# Worked Exchanges on a Nanobody for a Calponin-Homology Domain

One glutamate near the end of a target loop gives this site its character. In the starting design, two binder arginines reach for it, while greasy side chains cover the helix and loop surfaces nearby. The rounds below ask how the binder's side chains should meet such a mixed surface.

The target is a calponin-homology (CH) domain-containing protein from Rhabditida, and the sequence shown may be one domain of it. The binder is a nanobody, a single antibody domain that contacts its target mainly through three loops, CDR1 to CDR3.

Target sequence: MAARTNMFKQMDRVNSSTSPRLMNPNSIKDALLRWVQSRIQGYPNVNVTNFSSSWADGMAFCALIHRFAPDAFDFNKLDAKNRRQNFELAFRVAEEHGICPLLEVDDMILMGDRPDWKCVFTYVQCFYKQFRDHP

Starting binder sequence: QVQLQESGGGLVQAGGSLRLSCAASGSLDDMISLGWYRQAPGKQRELVAVILSGGTGYADSVKGRFTISRDNAKNTVYLQMDSLRPEDTAVYYCNARLWTNPGERYWGQGTQVTVSS

Computed backbone of the complex, before any changes:
Amino acid sequence: MAARTNMFKQMDRVNSSTSPRLMNPNSIKDALLRWVQSRIQGYPNVNVTNFSSSWADGMAFCALIHRFAPDAFDFNKLDAKNRRQNFELAFRVAEEHGICPLLEVDDMILMGDRPDWKCVFTYVQCFYKQFRDHP
Amino acid sequence: QVQLQESGGGLVQAGGSLRLSCAASGSLDDMISLGWYRQAPGKQRELVAVILSGGTGYADSVKGRFTISRDNAKNTVYLQMDSLRPEDTAVYYCNARLWTNPGERYWGQGTQVTVSS
């Protein structure tokens, strides 16, 4: 609960000092989605349009952590078919860079093509919190 | 910290059904994931079903036969096991991961399920 709500709590605080309309739940999801898209611009064959199916093969997680840790691995050697390996790599590198390990590889594999959007959204919020000041 | 207590295991004939229960000592809303694992003799423990805040997942070996569900008012997770087969024989363990300590797994003591031919 605490990790899942951190970005919402910060956005609620901003809403209290600005317009509440700007921070409704759909606006928060859209803002985070656009942040992700901006940060992974240029990564081949990664197209993030949601917080569920776009993340099912692990490539989007790899792109996102690689953007902030480009020396951790060679993105161009990854294969979307190797879902377990992609999740293992992304979650390990992310944890090494301070991202709370909310997602488990086995859970993501069992969810198949439709990962739980709330859990993915909450985990991606951790990336935003950690890297929001990163160029 | 959470304590988990499984119940509902037993001996059943092939083709039969069992419903496992897992009572948690705290609110299920505090949990990232709730899952059922099983371990047959000489095998590694394997995840068979998981429930998160908005979805469920199943191992291929149990899809269409097992259903995971939760009752938040009773702080209880269920595994409905239908069309049971001898290969489903195992100790079944309830597992939880908490938002406050996501690196830790909490386990029940397990409940034996035996499916006779």

Residues are numbered sequentially along each chain. Structures and outcomes alike are computed, not measured: each binding change reflects how a structure prediction model rates the variant's interface. Whether any of these designs really binds is unknown.

The glutamate is target E104. Binder R97 and R105, both in CDR3, form salt bridges with it, and R97 also pairs with target D107. Binder W99 and P102 cover the loop around target L102, while L47, V50 and L52 lie against the helix carrying target L110 and M111. CDR2 residues S53, G54 and G55 hydrogen-bond to target D116.

Each round makes one mutation in the current parent sequence. A variant that ranks better becomes the next parent.

## R97S

Problem: R97 sits in CDR3. What happens when this long, positively charged side chain becomes a short, neutral serine?

Solution: R97S ranks far worse in the predictions, so the parent sequence stays. Arginine hydrogen-bonds to the backbone of target P101 and L102, lies against E104, and forms salt bridges with E104 and D107. With serine, the model finds no reliable placement for the binder. The likely reason is the loss of positive charge facing an acidic patch.

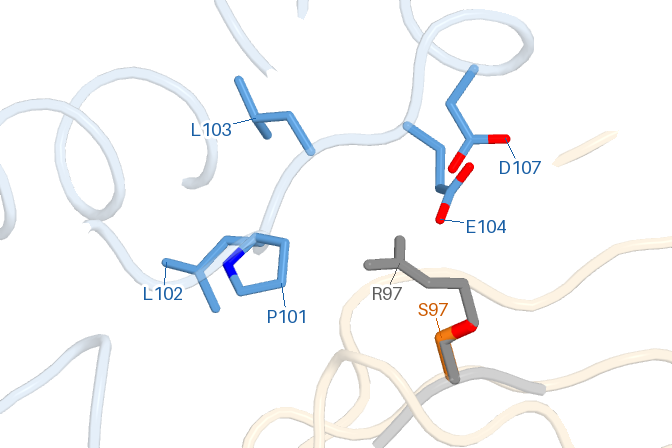
R97S in close-up, laid onto the earlier design's pose, with the old side chain gray, the new one orange and target residues P101, L102, L103, E104 and D107 blue. These views use one predicted model apiece and draw its polar contacts as dashes; the text counts only contacts that most of the models share.

## R105H

Problem: R105, also in CDR3, is the second arginine near target E104. How does the design fare with histidine, a smaller ring that is only weakly basic?

Solution: R105H is a far better predicted binder and becomes the parent sequence. The arginine's salt bridge with E104 gives way to a hydrogen bond from histidine to the same residue. Elsewhere, L52 gains contact with D107, while S53 loses its hydrogen bond to D116 and R97 its salt bridge with E104. Histidine's polar ring evidently suits E104 in the model, but these contacts do not explain so large a gain.

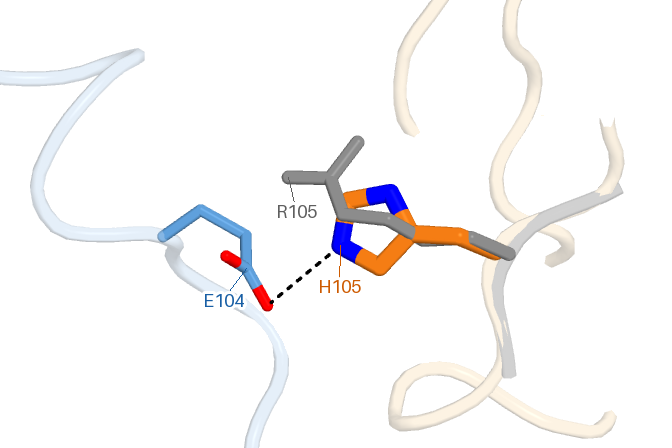
R105H in close-up, with target residue E104.

## Y58D

Problem: Y58 lies in CDR2, near the target helix that carries L110. What does replacing its large aromatic ring with a small, negatively charged aspartate do?

Solution: Y58D ranks about level with the parent sequence, which is kept. Both tyrosine and aspartate make only slight contact with target L110, so there is little side-chain contact to lose. W99 no longer touches target R4, a change that comes without a clear shift in predicted binding.

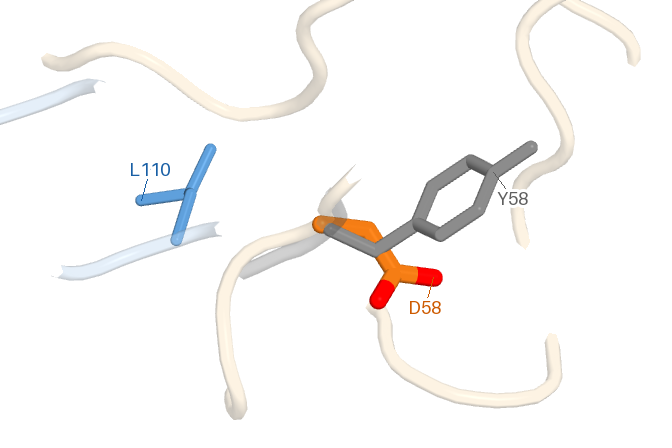
Y58D in close-up, with target residue L110.

## W99Y

Problem: W99 is the large aromatic residue of CDR3. Can tyrosine, still aromatic but smaller and more polar, take its place?

Solution: W99Y is expected to be a weaker binder, and the parent sequence is unchanged. Tryptophan covers target M1, R4 and L102; tyrosine keeps only a marginal touch on R4. S53 regains its hydrogen bond to D116, and R97 gains a hydrogen bond to the P101 backbone and a salt bridge with E104, yet L52 loses D116. A reasonable inference is that the lost nonpolar surface outweighs these polar gains.

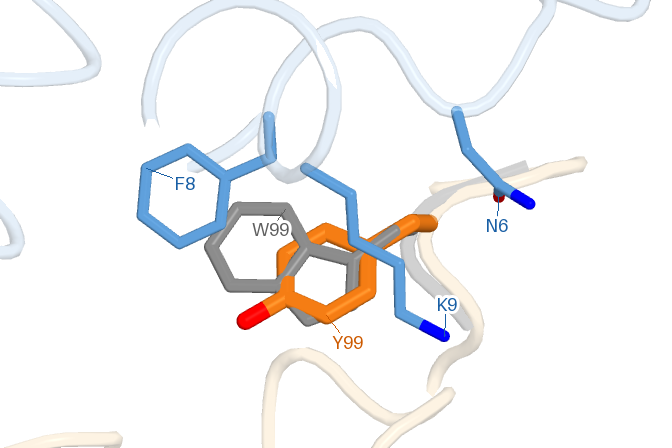
W99Y in close-up, with the old binder laid onto the new pose and target residues N6, F8 and K9.

## L52M

Problem: L52 is a hydrophobic CDR2 residue facing the target's helices. What changes when branched leucine becomes methionine, which is longer and unbranched?

Solution: L52M ranks better and is carried forward as the parent sequence. Methionine keeps the contacts with target M111, D116 and C119 but gives up D107. Meanwhile S53 hydrogen-bonds to D116 again, and W99 gains contact with C119. Methionine's flexible, nonpolar chain plausibly suits the surface formed by M111 and C119.

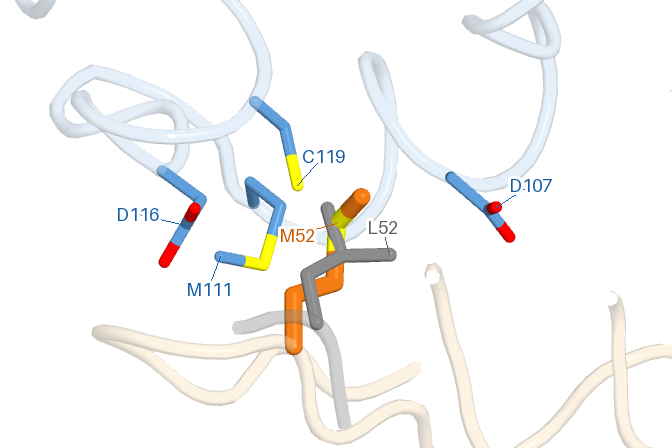
L52M in close-up, with target residues D107, M111, D116 and C119.

## W99D

Problem: W99 is tested again in the new parent sequence. What follows when the large aromatic becomes a small, negatively charged aspartate?

Solution: W99D is a poorer predicted binder, so it is not carried forward. Tryptophan now rests on target M1, L102, C119 and T122. Aspartate leaves all of them and instead contacts N6 and M7, with a hydrogen bond to the M7 backbone. As with tyrosine, the likely cost is lost nonpolar surface, which a small polar contact does not make up.

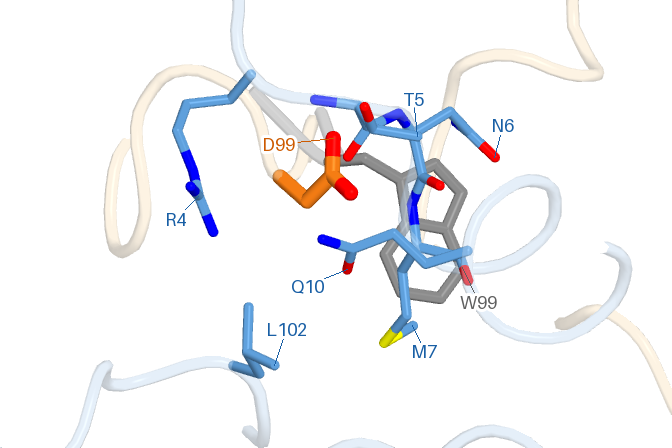
W99D in close-up, with the old binder laid onto the new pose and target residues R4, T5, N6, M7, Q10 and L102.

## R97Q

Problem: Glutamine can still form hydrogen bonds, but it carries no charge. Is that enough at CDR3 position 97?

Solution: R97Q ranks far worse, and the parent sequence stands. The arginine it replaces hydrogen-bonds to the L102 backbone, lies against E104 and forms a salt bridge with D107. With glutamine, the model again cannot place the binder with confidence. Hydrogen-bonding ability alone seems insufficient here, which points to charge.

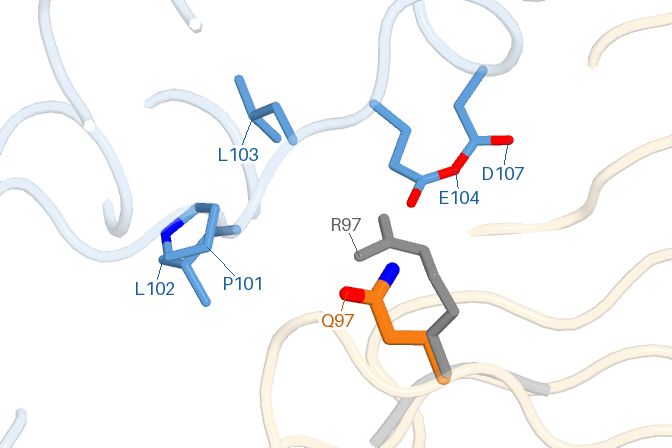
R97Q in close-up, laid onto the earlier design's pose, with target residues P101, L102, L103, E104 and D107.

## R97H

Problem: Histidine suits position 105. Does it also work at position 97, where it would replace the other arginine?

Solution: R97H is expected to be a far weaker binder and is set aside. Histidine still lies against target E104, but the hydrogen bond to the L102 backbone and the salt bridge with D107 are gone. I32 gains contact with L102, which does not rescue the prediction. Histidine is shorter than arginine and often uncharged, so it is probably a poor stand-in beside D107.

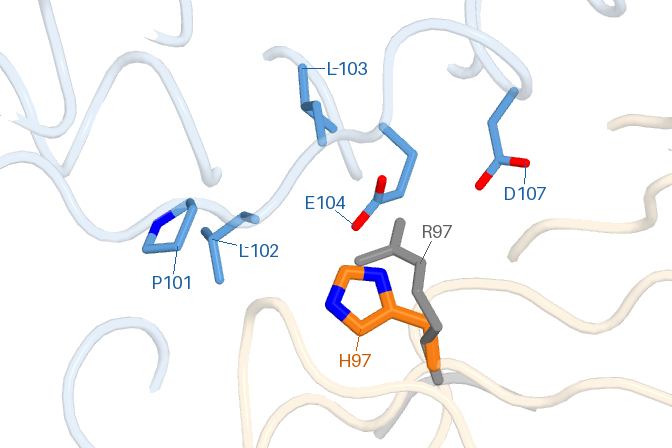
R97H in close-up, with target residues P101, L102, L103, E104 and D107.

## T56Q

Problem: T56 is a small polar residue in CDR2, near target M111. What does a longer polar side chain, glutamine, do there?

Solution: T56Q ranks about the same, leaving the parent sequence in place. Threonine only grazes M111, and so does glutamine. The added length brings no new contact, which fits the flat result.

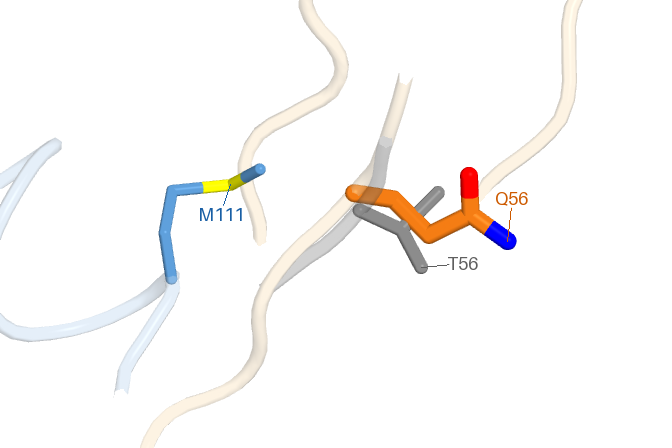
T56Q in close-up, with target residue M111.

## P102N

Problem: P102 belongs to CDR3 and faces the target loop around L102. What if this rigid, nonpolar residue becomes a polar asparagine?

Solution: P102N is predicted to bind about as well as the parent sequence, which remains. Proline rests on target C100 and L102, whereas asparagine keeps only a light touch on L102. M52 gains contact with D107, and G55 loses its backbone hydrogen bond to D116. The contacts alone do not show why the local loss costs so little.

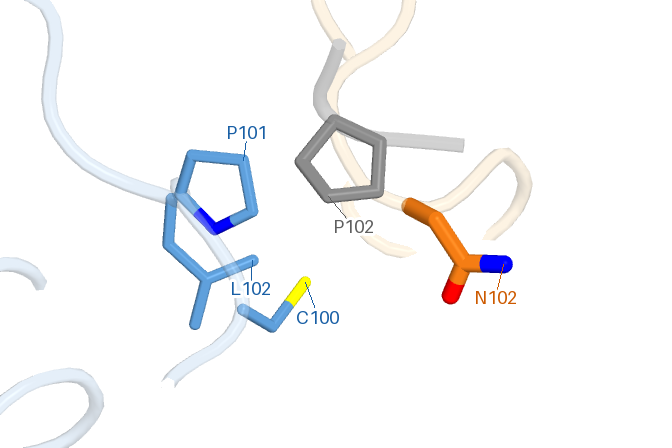
P102N in close-up, with target residues C100, P101 and L102.

## G54E

Problem: G54 has no side chain and sits in CDR2, close to the start of a target helix. What does a negatively charged glutamate do here?

Solution: G54E is a better predicted binder and becomes the parent sequence. The backbone hydrogen bond from position 54 to target D116 survives, and the new side chain lies against K118 and forms a salt bridge with it. I32 also gains contact with L102, while S53 loses its side-chain hydrogen bond to D116. Pairing opposite charges is the likeliest source of the gain.

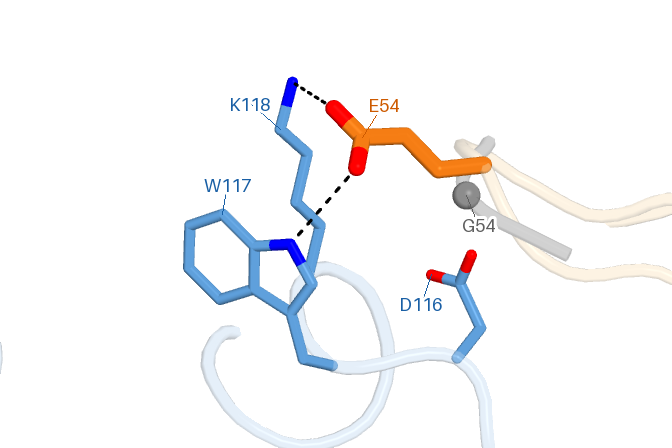
G54E in close-up, with target residues D116, W117 and K118.

## T56I

Problem: Position 56 lies near target M111, a hydrophobic residue. Does a greasy isoleucine make more of it than threonine does?

Solution: T56I shows no clear change in predicted binding, so the parent sequence is retained. Isoleucine touches M111 as lightly as threonine does. Y58 loses its backbone-to-backbone hydrogen bond with L110, and R97 its salt bridge with E104. The side chain seems to sit too far out for its greasiness to count.

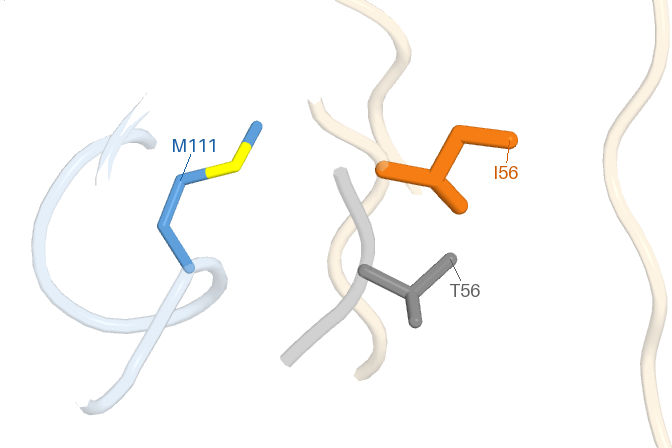
T56I in close-up, with target residue M111.

## G55R

Problem: G55 is another CDR2 glycine near target D116. What happens when it gains arginine's long, positively charged side chain?

Solution: G55R ranks about level with the parent sequence, which is kept. The backbone hydrogen bond to D116 remains, and arginine adds contacts with M111, R114 and D116, plus a hydrogen bond to the R114 backbone. Y58 loses its backbone hydrogen bond with L110. Having one positive charge near another, R114, may offset some of the benefit.

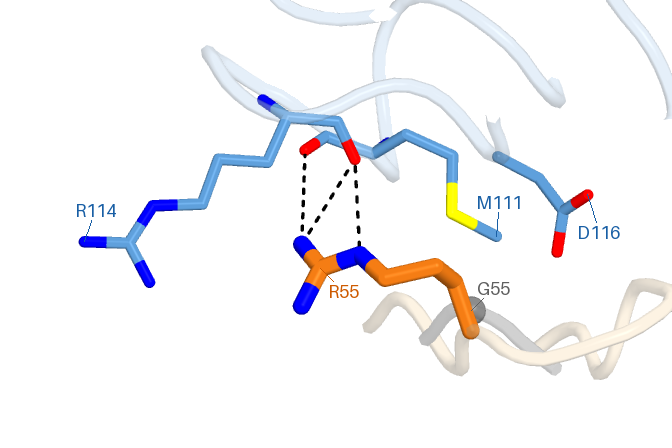
G55R in close-up, with target residues M111, R114 and D116.

## L34I

Problem: L34 is in CDR1 but has no steady contact with the target. Does swapping it for isoleucine, a hydrophobic residue of the same size, matter?

Solution: L34I is predicted to bind about equally well, and the parent sequence does not change. Isoleucine makes no steady target contact either. R97 gains a hydrogen bond to the P101 backbone, without a visible effect on the ranking. A conservative swap away from the interface offers little reason for change.

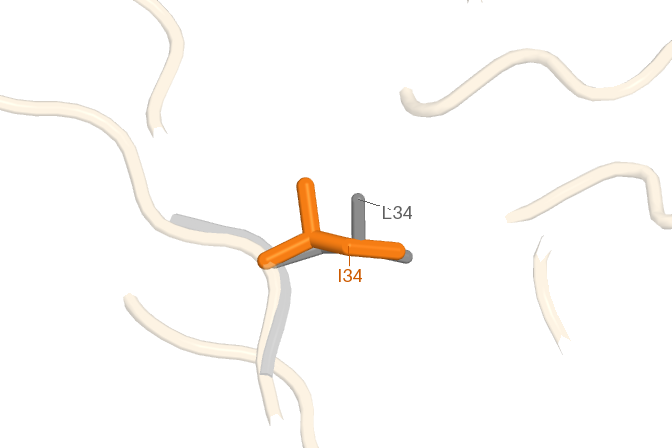
L34I in close-up, with no target residue close enough to be drawn.

## R97K

Problem: Lysine keeps arginine's positive charge but has a simpler end group. Can it serve at position 97?

Solution: R97K ranks about the same as the parent sequence, which stays. Arginine hydrogen-bonds to the L102 backbone and forms salt bridges with E104 and D107. Lysine loses that hydrogen bond and the E104 salt bridge, but still lies against E104 and pairs with D107. Set beside serine, glutamine and histidine, this suggests that a long side chain with a lasting positive charge is the main requirement.

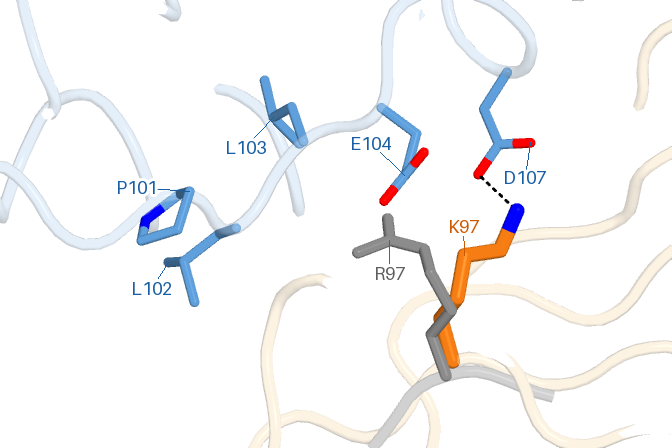
R97K in close-up, with target residues P101, L102, L103, E104 and D107.

## T56F

Problem: What does a large aromatic side chain, phenylalanine, do at position 56 in CDR2?

Solution: T56F is neither a better nor a poorer predicted binder, and the parent sequence is retained. Even phenylalanine only brushes M111. H105 loses some contact with E104, with no clear consequence. Polar, greasy and aromatic replacements all behave alike here, as expected for a position at the margin.

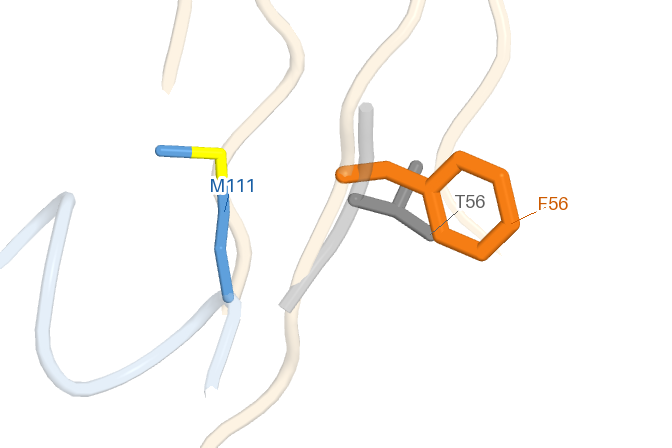
T56F in close-up, with target residue M111.

## I32F

Problem: I32, in CDR1, faces target L102. What does the bulkier, aromatic phenylalanine do in its place?

Solution: I32F is a poorer predicted binder and is not carried forward. Phenylalanine keeps L102 and adds C119, but its neighbors lose ground: W99 no longer contacts L102, and P102 leaves C100 and P101. The extra bulk probably crowds out contacts that the smaller isoleucine allows.

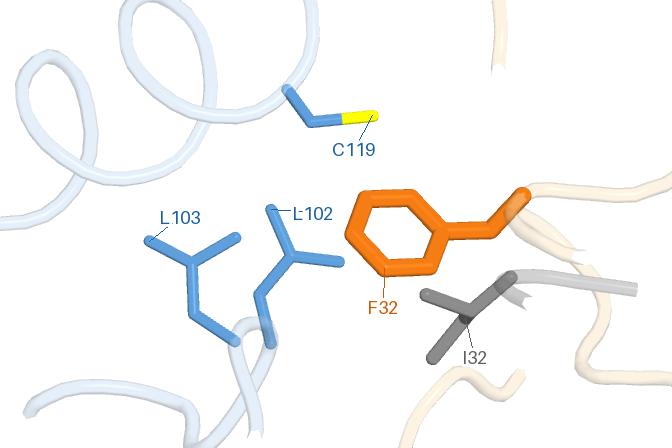
I32F in close-up, with target residues L102, L103 and C119.

## The final design

The best design overall carries R105H/L52M/G54E and ranks far better than the starting design in the predictions. Its modelled interface is confident.

Final binder sequence: QVQLQESGGGLVQAGGSLRLSCAASGSLDDMISLGWYRQAPGKQRELVAVIMSEGTGYADSVKGRFTISRDNAKNTVYLQMDSLRPEDTAVYYCNARLWTNPGEHYWGQGTQVTVSS

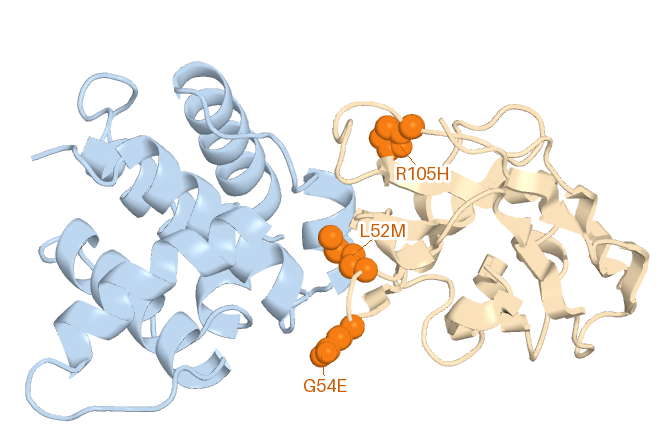
The whole final complex, with the target pale blue, the binder pale orange, and the side chains that differ from the start shown as orange spheres.

## What this target wants from a binder

The predictions favor a binder that matches charge at the edges of the site and keeps nonpolar surface at its center.

Facing target E104 and D107, position 97 needs a long side chain with a lasting positive charge. Arginine and lysine serve about equally, while serine, glutamine and histidine are far worse. Position 105 differs: histidine is strongly favored over arginine there, although the contacts do not fully say why.

Around target L102, C119 and T122, position 99 favors tryptophan. Tyrosine and aspartate both rank worse, so shrinking this nonpolar surface is best avoided. Nearby, position 32 favors isoleucine over the bulkier phenylalanine. Proline at 102 touches the same loop, but asparagine is tolerated.

Against target M111 and C119, position 52 favors methionine over leucine. At position 54, glutamate is favored over glycine, probably because it pairs with target K118. Charge alone is no guarantee of a gain in this loop, since arginine at 55 adds contacts without improving the ranking.

Positions 34, 56 and 58 appear forgiving of the changes tried, so they promise little for affinity in these predictions. The safest course is to keep the positive charge at 97 and the broad aromatic at 99, then look for new partners at the rim.